Nanobody edits against a Streptococcus agalactiae TetR-like protein

The target was a TetR-like C-terminal domain-containing protein from Streptococcus agalactiae, possibly a single domain of it.

Target sequence: LYEEVILKEMLSYMYTNKEIIKSFVCFFPNIYNIIKDYIKGMIIHSDIPDLEKQLETAYQIPYSFALDIYISTIESIILNWIDNDFTEEPEEIAKYITSVVRI

Starting nanobody: QVQLVETGGGLVQAGGSLRLSCAASGNIDSFDVMGWYRQAPGKQRELVAAILKNGVTKYADSVQGRFTISRDNAKNAVYLQMNSLTPEDTAVYFCNARKIRLYQGGRVDEYWGQGTQVTVSS

Co-folded model of the target and the binder:
């Protein structure tokens, strides 16, 4: 799936830089918002084909609500991963995401 | 409930050394950051040194090169080795631990010890 490829690239980038990310989490007071903005930006500016149609079909609600739920669920999984010191491999996290928010 | 207990404070002559210890009731690996703050009379509490779970450290400019923070997982403790002490290092030193919960809105659970007095005489 196109979604899975984009997610895996984002997650692999974060995993490669996990030590830097943990240091920022510990020393930078606004890191929560910066991480959320990064995740949202990667999804919105991705080349996922027909994202609006896919989200409306999957969630059966208007795009703006469906997008918020989609992004928030992905954020929750990624933030938990960071909080647990990136224990899982990126492929495993991508699988968790696609298992919960399939479009 | 987390408890942090500092030991090792006391009176020392200028140029001397002290080693502070902070024992935790919980596993220190459960915290993202542990560190030492100090507060001199009439001053704000200031960071002295911090150490992350992964071993990365940060020091205040005023103590860089003189103080060393370390952790010992086997003893479940964090230490502050203080060398080349001056009267300006006189303060109450507090152990601090933080757990950051990004998935809970960026919530920070912060814990403090009771403090230990360090007095440096000239």
């Amino acid at each position: 799936l196109y979604e899975e490829v984009i997610l895996k690239e984002m997650l692999s980038y974060m995993y490669t830089n996990k030590e830097i990310i943990k240091s920022f989490v510990c020393f930078f007071p606004n890191i929560y918002n910066i991480i959320k903005d990064y995740i949202k930006g990667m999804i919105i500016h991705s080349d996922i084909p027909d994202l609006e149609k896919q989200l409306e079909t999957a969630y059966q609600i208007p795009y703006s609500f469906a997008l918020d739920i989609y992004i928030s669920t992905i954020e929750s999984i990624i933030l938990n991963w960071i909080d647990n010191d990136f224990t899982e491999e990126p492929e495993e996290i991508a699988k968790y995401i696609t298992s919960v928010v399939r479009i | 409930q987390v408890q942090l207990v500092e030991t090792g404070g006391g009176l020392v002559q200028a140029g001397g050394s002290l080693r502070l210890s902070c024992a935790a009731s919980g596993n220190i690996d459960s915290f993202d950051v542990m560190g030492w703050y100090r507060q001199a009379p009439g001053k704000q509490r200031e960071l002295v040194a911090a150490i992350l779970k992964n071993g990365v450290t940060k020091y205040a400019d005023s103590v860089q090169g003189r103080f060393t923070i370390s952790r010992d997982n086997a003893k479940n403790a964090v230490y502050l080795q203080m060398n080349s002490l001056t009267p300006e290092d006189t303060a109450v030193y507090f152990c601090n631990a933080r757990k950051i919960r990004l998935y809970q809105g960026g919530r920070v659970d912060e814990y403090w010890g009771q403090g230990t007095q360090v007095t440096v005489s000239s």

The target site was mostly helical, with nonpolar residues such as Val25, Cys26, Phe27 and Leu79 alongside charged Glu19, Lys22, Asp83 and, in a loop, Asp85. The nanobody engaged it through all three binding loops (CDR1, CDR2 and CDR3). Numbering runs sequentially along each chain, without an antibody scheme.

All structures and binding outcomes were computational predictions, and none was measured. Each round edited the baseline, the best nanobody up to that point.

1. Arg98Tyr replaced a CDR3 arginine that hydrogen-bonded to the backbone of target Cys26. Computed binding went down sharply, and no reliable pose emerged. A rigid ring probably could not reproduce arginine's flexible reach.

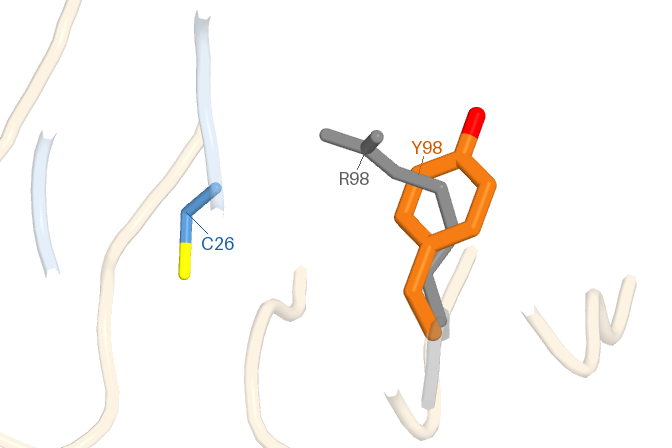
Arg98Tyr overlaid on the baseline pose near target Cys26, with the old side chain gray, the new one orange and the target blue. Here and below, any dashes link polar atoms that lie close in one sampled model; the text follows the consensus of the predictions, so the two can differ.

2. Ile100Lys changed a CDR3 residue resting against target Val25 and Cys26. The variant ranked far worse. Its placement was uncertain, plausibly because burying a charge on this nonpolar patch was costly.

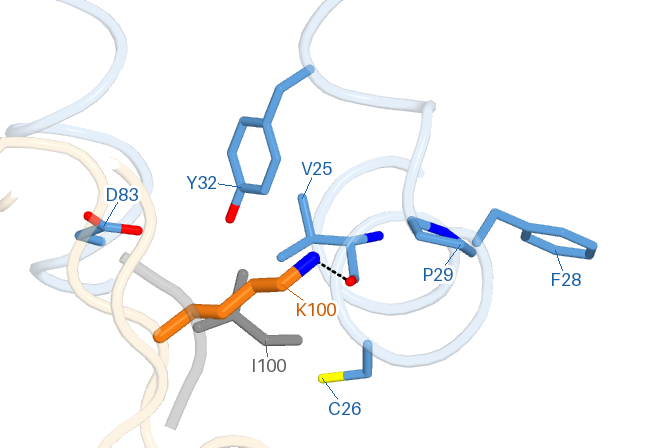
Ile100Lys with target residues including Val25 and Cys26.

3. Tyr103Ser shortened a CDR3 residue that contacted target Asn80 and hydrogen-bonded through its backbone to target Asp83. Predicted affinity was higher, and the edit was kept. Serine preserved both interactions, touched target Leu79 and added a hydrogen bond to Asp83, suggesting that a hydroxyl on a short side chain suited this spot.

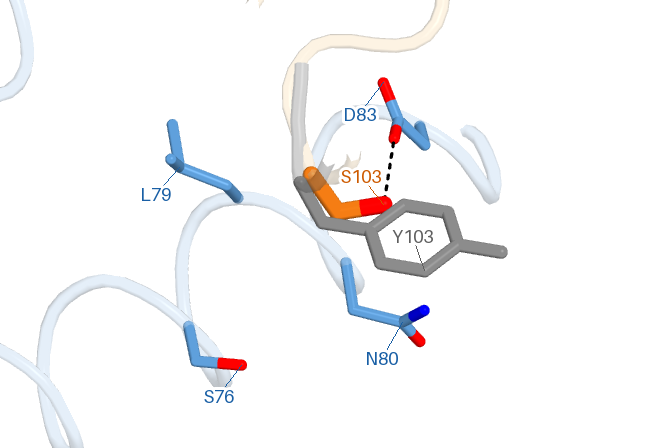
Tyr103Ser with target Ser76, Leu79, Asn80 and Asp83.

4. Leu52Phe enlarged a CDR2 residue lying against target Ser23, Cys26 and Phe27. The edit was predicted to destabilize the complex severely. No dependable pose remained, perhaps because the ring was too bulky for the space.

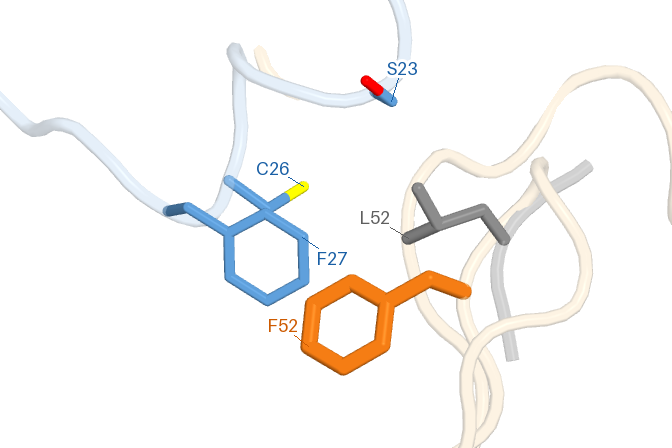
Leu52Phe beside target Ser23, Cys26 and Phe27.

5. Asp32Trp+Arg98Trp+Ser103Tyr introduced three aromatics. In CDR1, Asp32 had formed a salt bridge with target Lys22 near the like-charged target Asp85; Arg98 had grazed target Cys26, and Ser103 had bonded to target Asp83. The variant greatly underperformed in silico and could not be placed reliably. Undoing round 3 probably contributed, though the tryptophans may also have interfered.

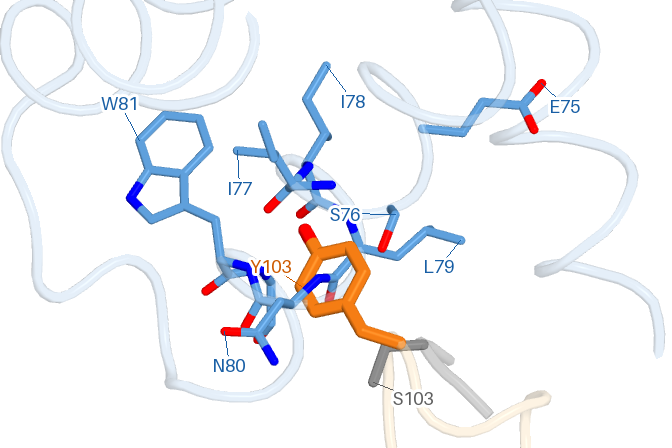
Ser103Tyr overlaid on the baseline pose, with target Glu75 through Ile82.

6. Leu102His+Gly105Ala+Gly106Pro altered CDR3, where Leu102 nestled among target Val25, Tyr32, Leu79 and Ile82 and both glycines brushed Tyr32. Predicted affinity was far lower, with no convincing pose. Polar histidine may have suited the pocket poorly, or replacing the glycines may have distorted the loop.

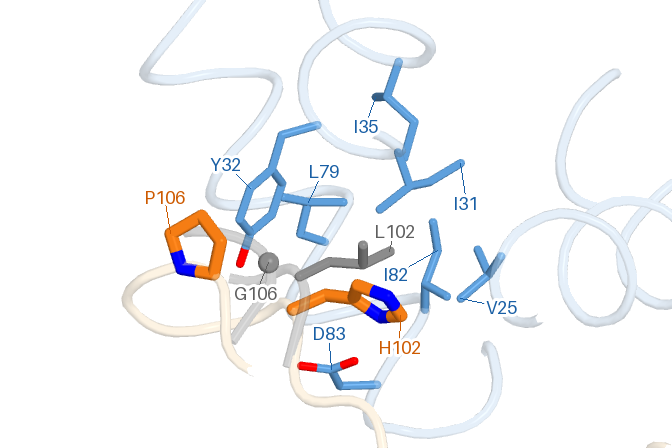
Leu102His and Gly106Pro with target residues including Val25, Tyr32 and Leu79.

7. Ser30Asp+Ser103Tyr+Val108Thr changed the serine bonded to target Asp83, plus CDR1 and CDR3 residues lacking stable target contacts. Computed binding went down steeply. Tyr103 met target Ser76 and Asn80 but lost the Leu79 contact and the extra Asp83 bond, consistent with round 3. Asp30 and Thr108 remained unengaged, although indirect effects were possible.

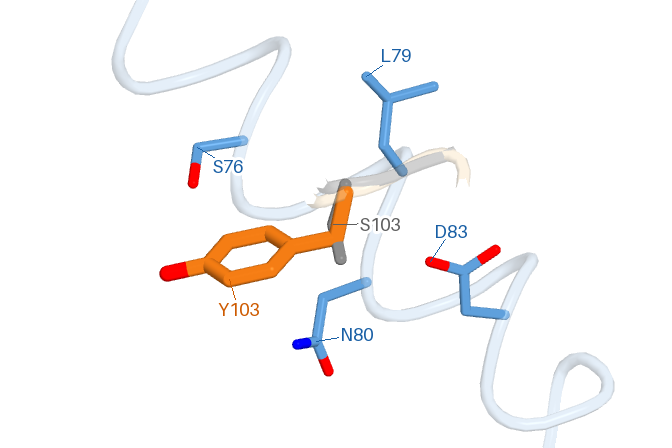
Ser103Tyr with target Ser76, Leu79, Asn80 and Asp83.

8. Ile100Arg+Ser103Arg+Gly105Leu replaced CDR3 residues that respectively covered target Val25 and Cys26, bonded to target Asp83 and skimmed target Tyr32. The combination ranked much worse and gave no trustworthy pose. Charge at position 100 was a plausible cause, as in round 2, but was not isolated here.

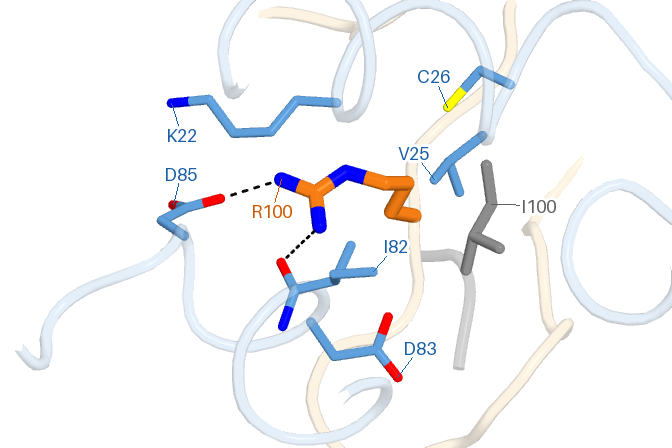
Ile100Arg with target residues including Lys22, Val25 and Cys26.

9. Val33Asp+Leu52Thr+Asn54Ser edited CDR1 and CDR2. Val33 had contacted target Cys26, Leu52 had met target Ser23, Cys26 and Phe27, and Asn54 had lightly touched target Glu19 and Ser23. The variant outperformed the baseline in silico and replaced it. Asp33 and Thr52 stayed against Cys26, Thr52 kept Phe27, and Ser54 made no lasting contact. Nanobody Val56 newly reached Phe27, so smaller CDR2 side chains may have let the loop settle closer, though no single edit could be credited.

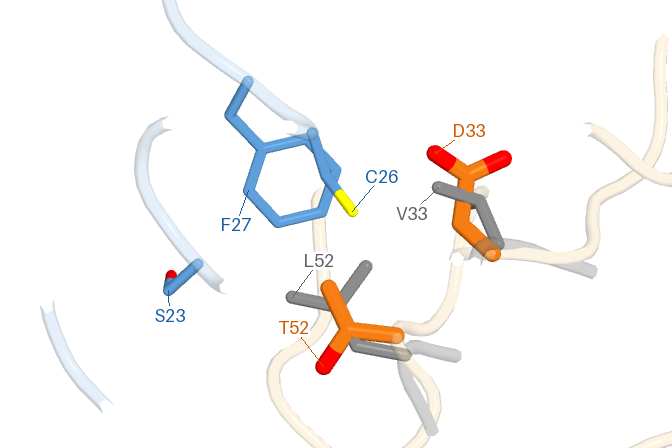
Leu52Thr and Val33Asp with target Ser23, Cys26 and Phe27.

10. Leu102Tyr+Gly105His+Gly106Ser exchanged the leucine in the target's nonpolar pocket and the glycines beside target Tyr32. The set was predicted to destabilize the complex strongly. The pose was unresolved, leaving pocket crowding and lost loop flexibility as possible explanations.

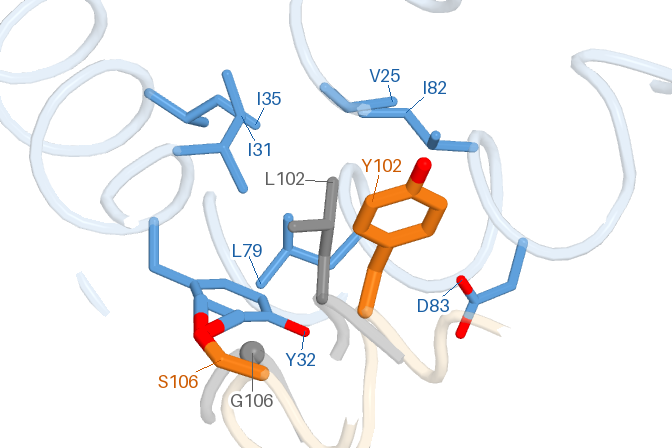
Leu102Tyr and Gly106Ser with target residues including Tyr32, Leu79 and Ile82.

11. Leu102Gly removed the side chain lodged among target Val25, Tyr32, Leu79 and Ile82. Predicted affinity was much lower. Glycine made backbone hydrogen bonds to target Tyr32 and Asp83, and nanobody Ile100 reached Tyr32, but these apparently could not replace the lost hydrophobic packing.

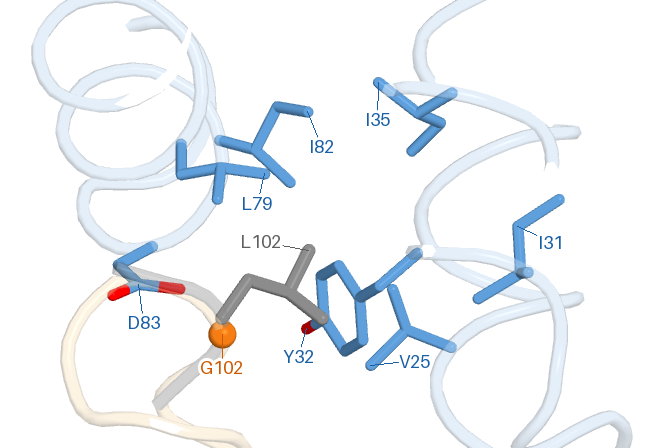
Leu102Gly with target residues including Val25, Tyr32 and Asp83.

12. Leu102Val shortened the same pocket residue by one carbon. Computed binding went down. Valine kept the backbone bond to target Asp83 and contacts with target Val25, Leu79 and Ile82 but missed Tyr32, suggesting that reach mattered as well as hydrophobicity.

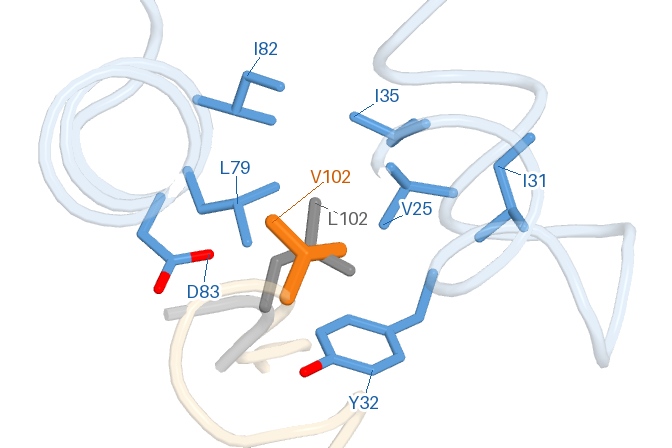
Leu102Val with target residues including Val25, Tyr32 and Leu79.

13. Asp32Asn+Arg101Tyr+Leu102Met replaced the aspartate near target Lys22 and Asp85, a CDR3 arginine grazing target Asp83, and the pocket leucine. The variant ranked better and became the baseline. Met102 gained target Ile31 in place of Ile82, while Asn32 and Tyr101 made only glancing contacts. The Lys22 salt bridge disappeared, as did a hydrogen bond from nanobody Lys99 to the Asp83 backbone. Methionine's reach or relief of repulsion from Asp85 may have outweighed these losses.

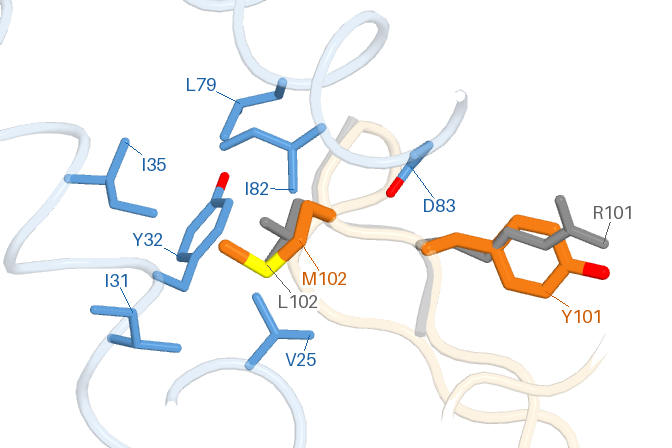
Leu102Met and Arg101Tyr with target residues including Ile31, Tyr32 and Asp83.

14. Lys53Ile replaced the CDR2 lysine salt-bridged to target Asp85. It underperformed heavily in silico. Isoleucine lay against target Glu19 and Lys22, and other nanobody residues gained hydrogen bonds to target Lys22 and Ser23, but Lys58 lost target Phe27 and Arg98 lost its bond to target Cys26. The salt bridge probably helped orient the whole nanobody.

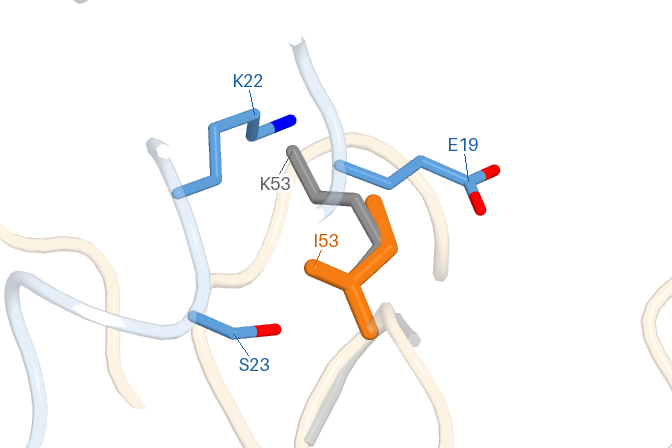
Lys53Ile with target Glu19, Lys22 and Ser23, the old nanobody overlaid on the new pose.

15. Gly105Leu added a side chain where CDR3 skimmed target Tyr32. Predicted affinity was lower. Leucine did rest against Tyr32, so the contacts did not explain the result; the loop may have benefited from glycine's backbone freedom.

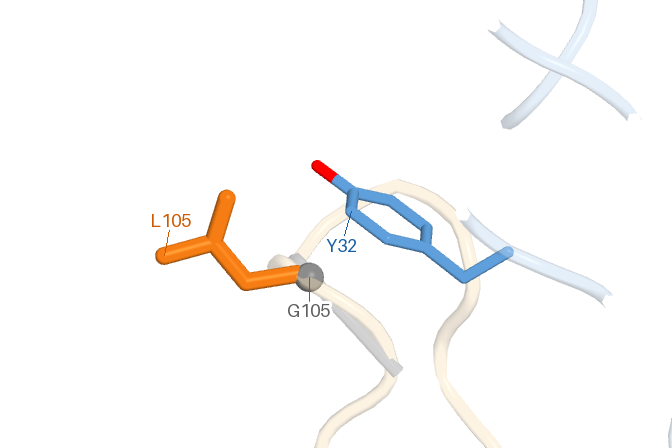
Gly105Leu beside target Tyr32.

16. Ser54Arg+Lys58Arg+Ile100Ser changed residues that respectively brushed target Glu19, leaned on target Phe27 and covered target Val25 and Cys26. The variant ranked far worse. Arg54 formed a salt bridge with Glu19 but approached the positive target Lys22, and Arg58 kept Phe27. Ser100 and nanobody Thr52 both lost Cys26. Reduced packing, repulsion or both were likely responsible.

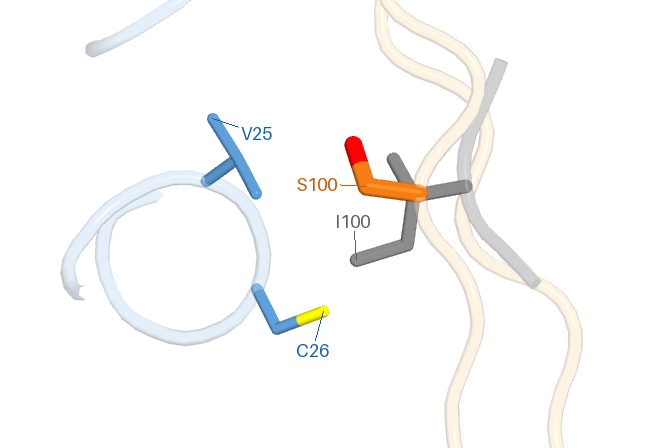
Ile100Ser with target Val25 and Cys26.

17. Ser54Asn+Ile100Gly+Gly105Lys altered light contacts with target Glu19 and Tyr32, along with the isoleucine over target Val25 and Cys26. Computed binding went down greatly, and no credible pose was found. Losing the isoleucine was a plausible cause, although the edits were not separated.

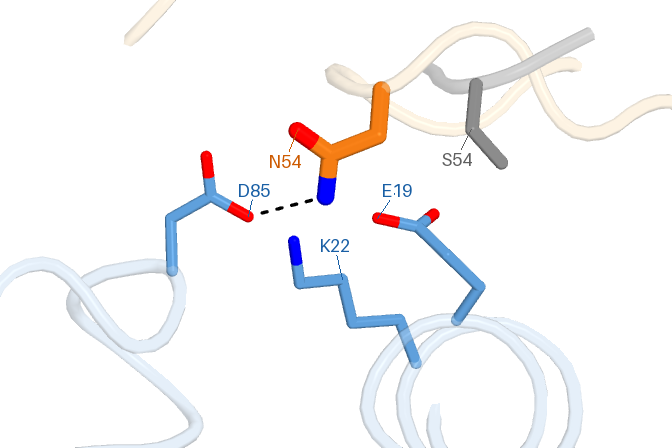
Ser54Asn with target Glu19, Lys22 and Asp85.

The best design came from round 13 and ranked far better than the start, with a confidently predicted interface. It carried Asp32Asn+Val33Asp+Leu52Thr+Asn54Ser+Arg101Tyr+Leu102Met+Tyr103Ser.

Final nanobody: QVQLVETGGGLVQAGGSLRLSCAASGNIDSFNDMGWYRQAPGKQRELVAAITKSGVTKYADSVQGRFTISRDNAKNAVYLQMNSLTPEDTAVYFCNARKIYMSQGGRVDEYWGQGTQVTVSS

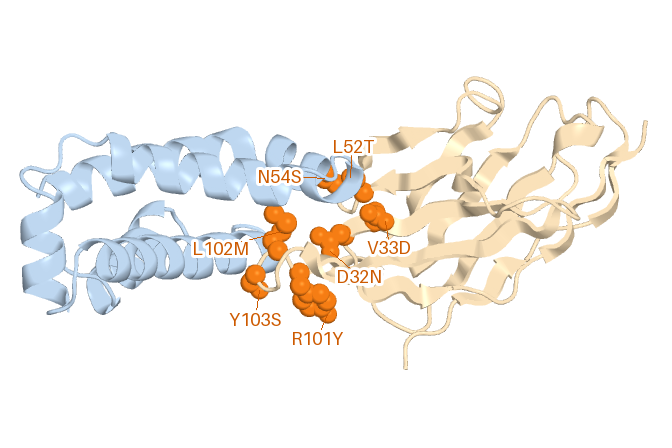
The final complex, with the target pale blue, the nanobody pale orange and side chains differing from the start as orange spheres.

The predictions favored a CDR3 with nonpolar Ile100 over target Val25 and Cys26, and a long, flexible hydrophobic residue, methionine or leucine, at 102 reaching target Val25, Tyr32 and Leu79. They also favored a small hydrogen-bonding serine at 103 for target Asp83, and Arg98 for the target Cys26 backbone. In CDR2, the preferred design paired positive Lys53 with target Asp85 and set compact Thr52 against target Cys26 and Phe27, with nanobody Ala50 and Lys58 also covering Phe27.

The predictions disfavored aromatics at nanobody positions 52, 98 and 103, positive charge at 100, shortening at 102, and loss of Lys53 or Gly105. Small residues at 100, aromatics at 102 and replacements of Gly106 also fared poorly, though only tested alongside other edits.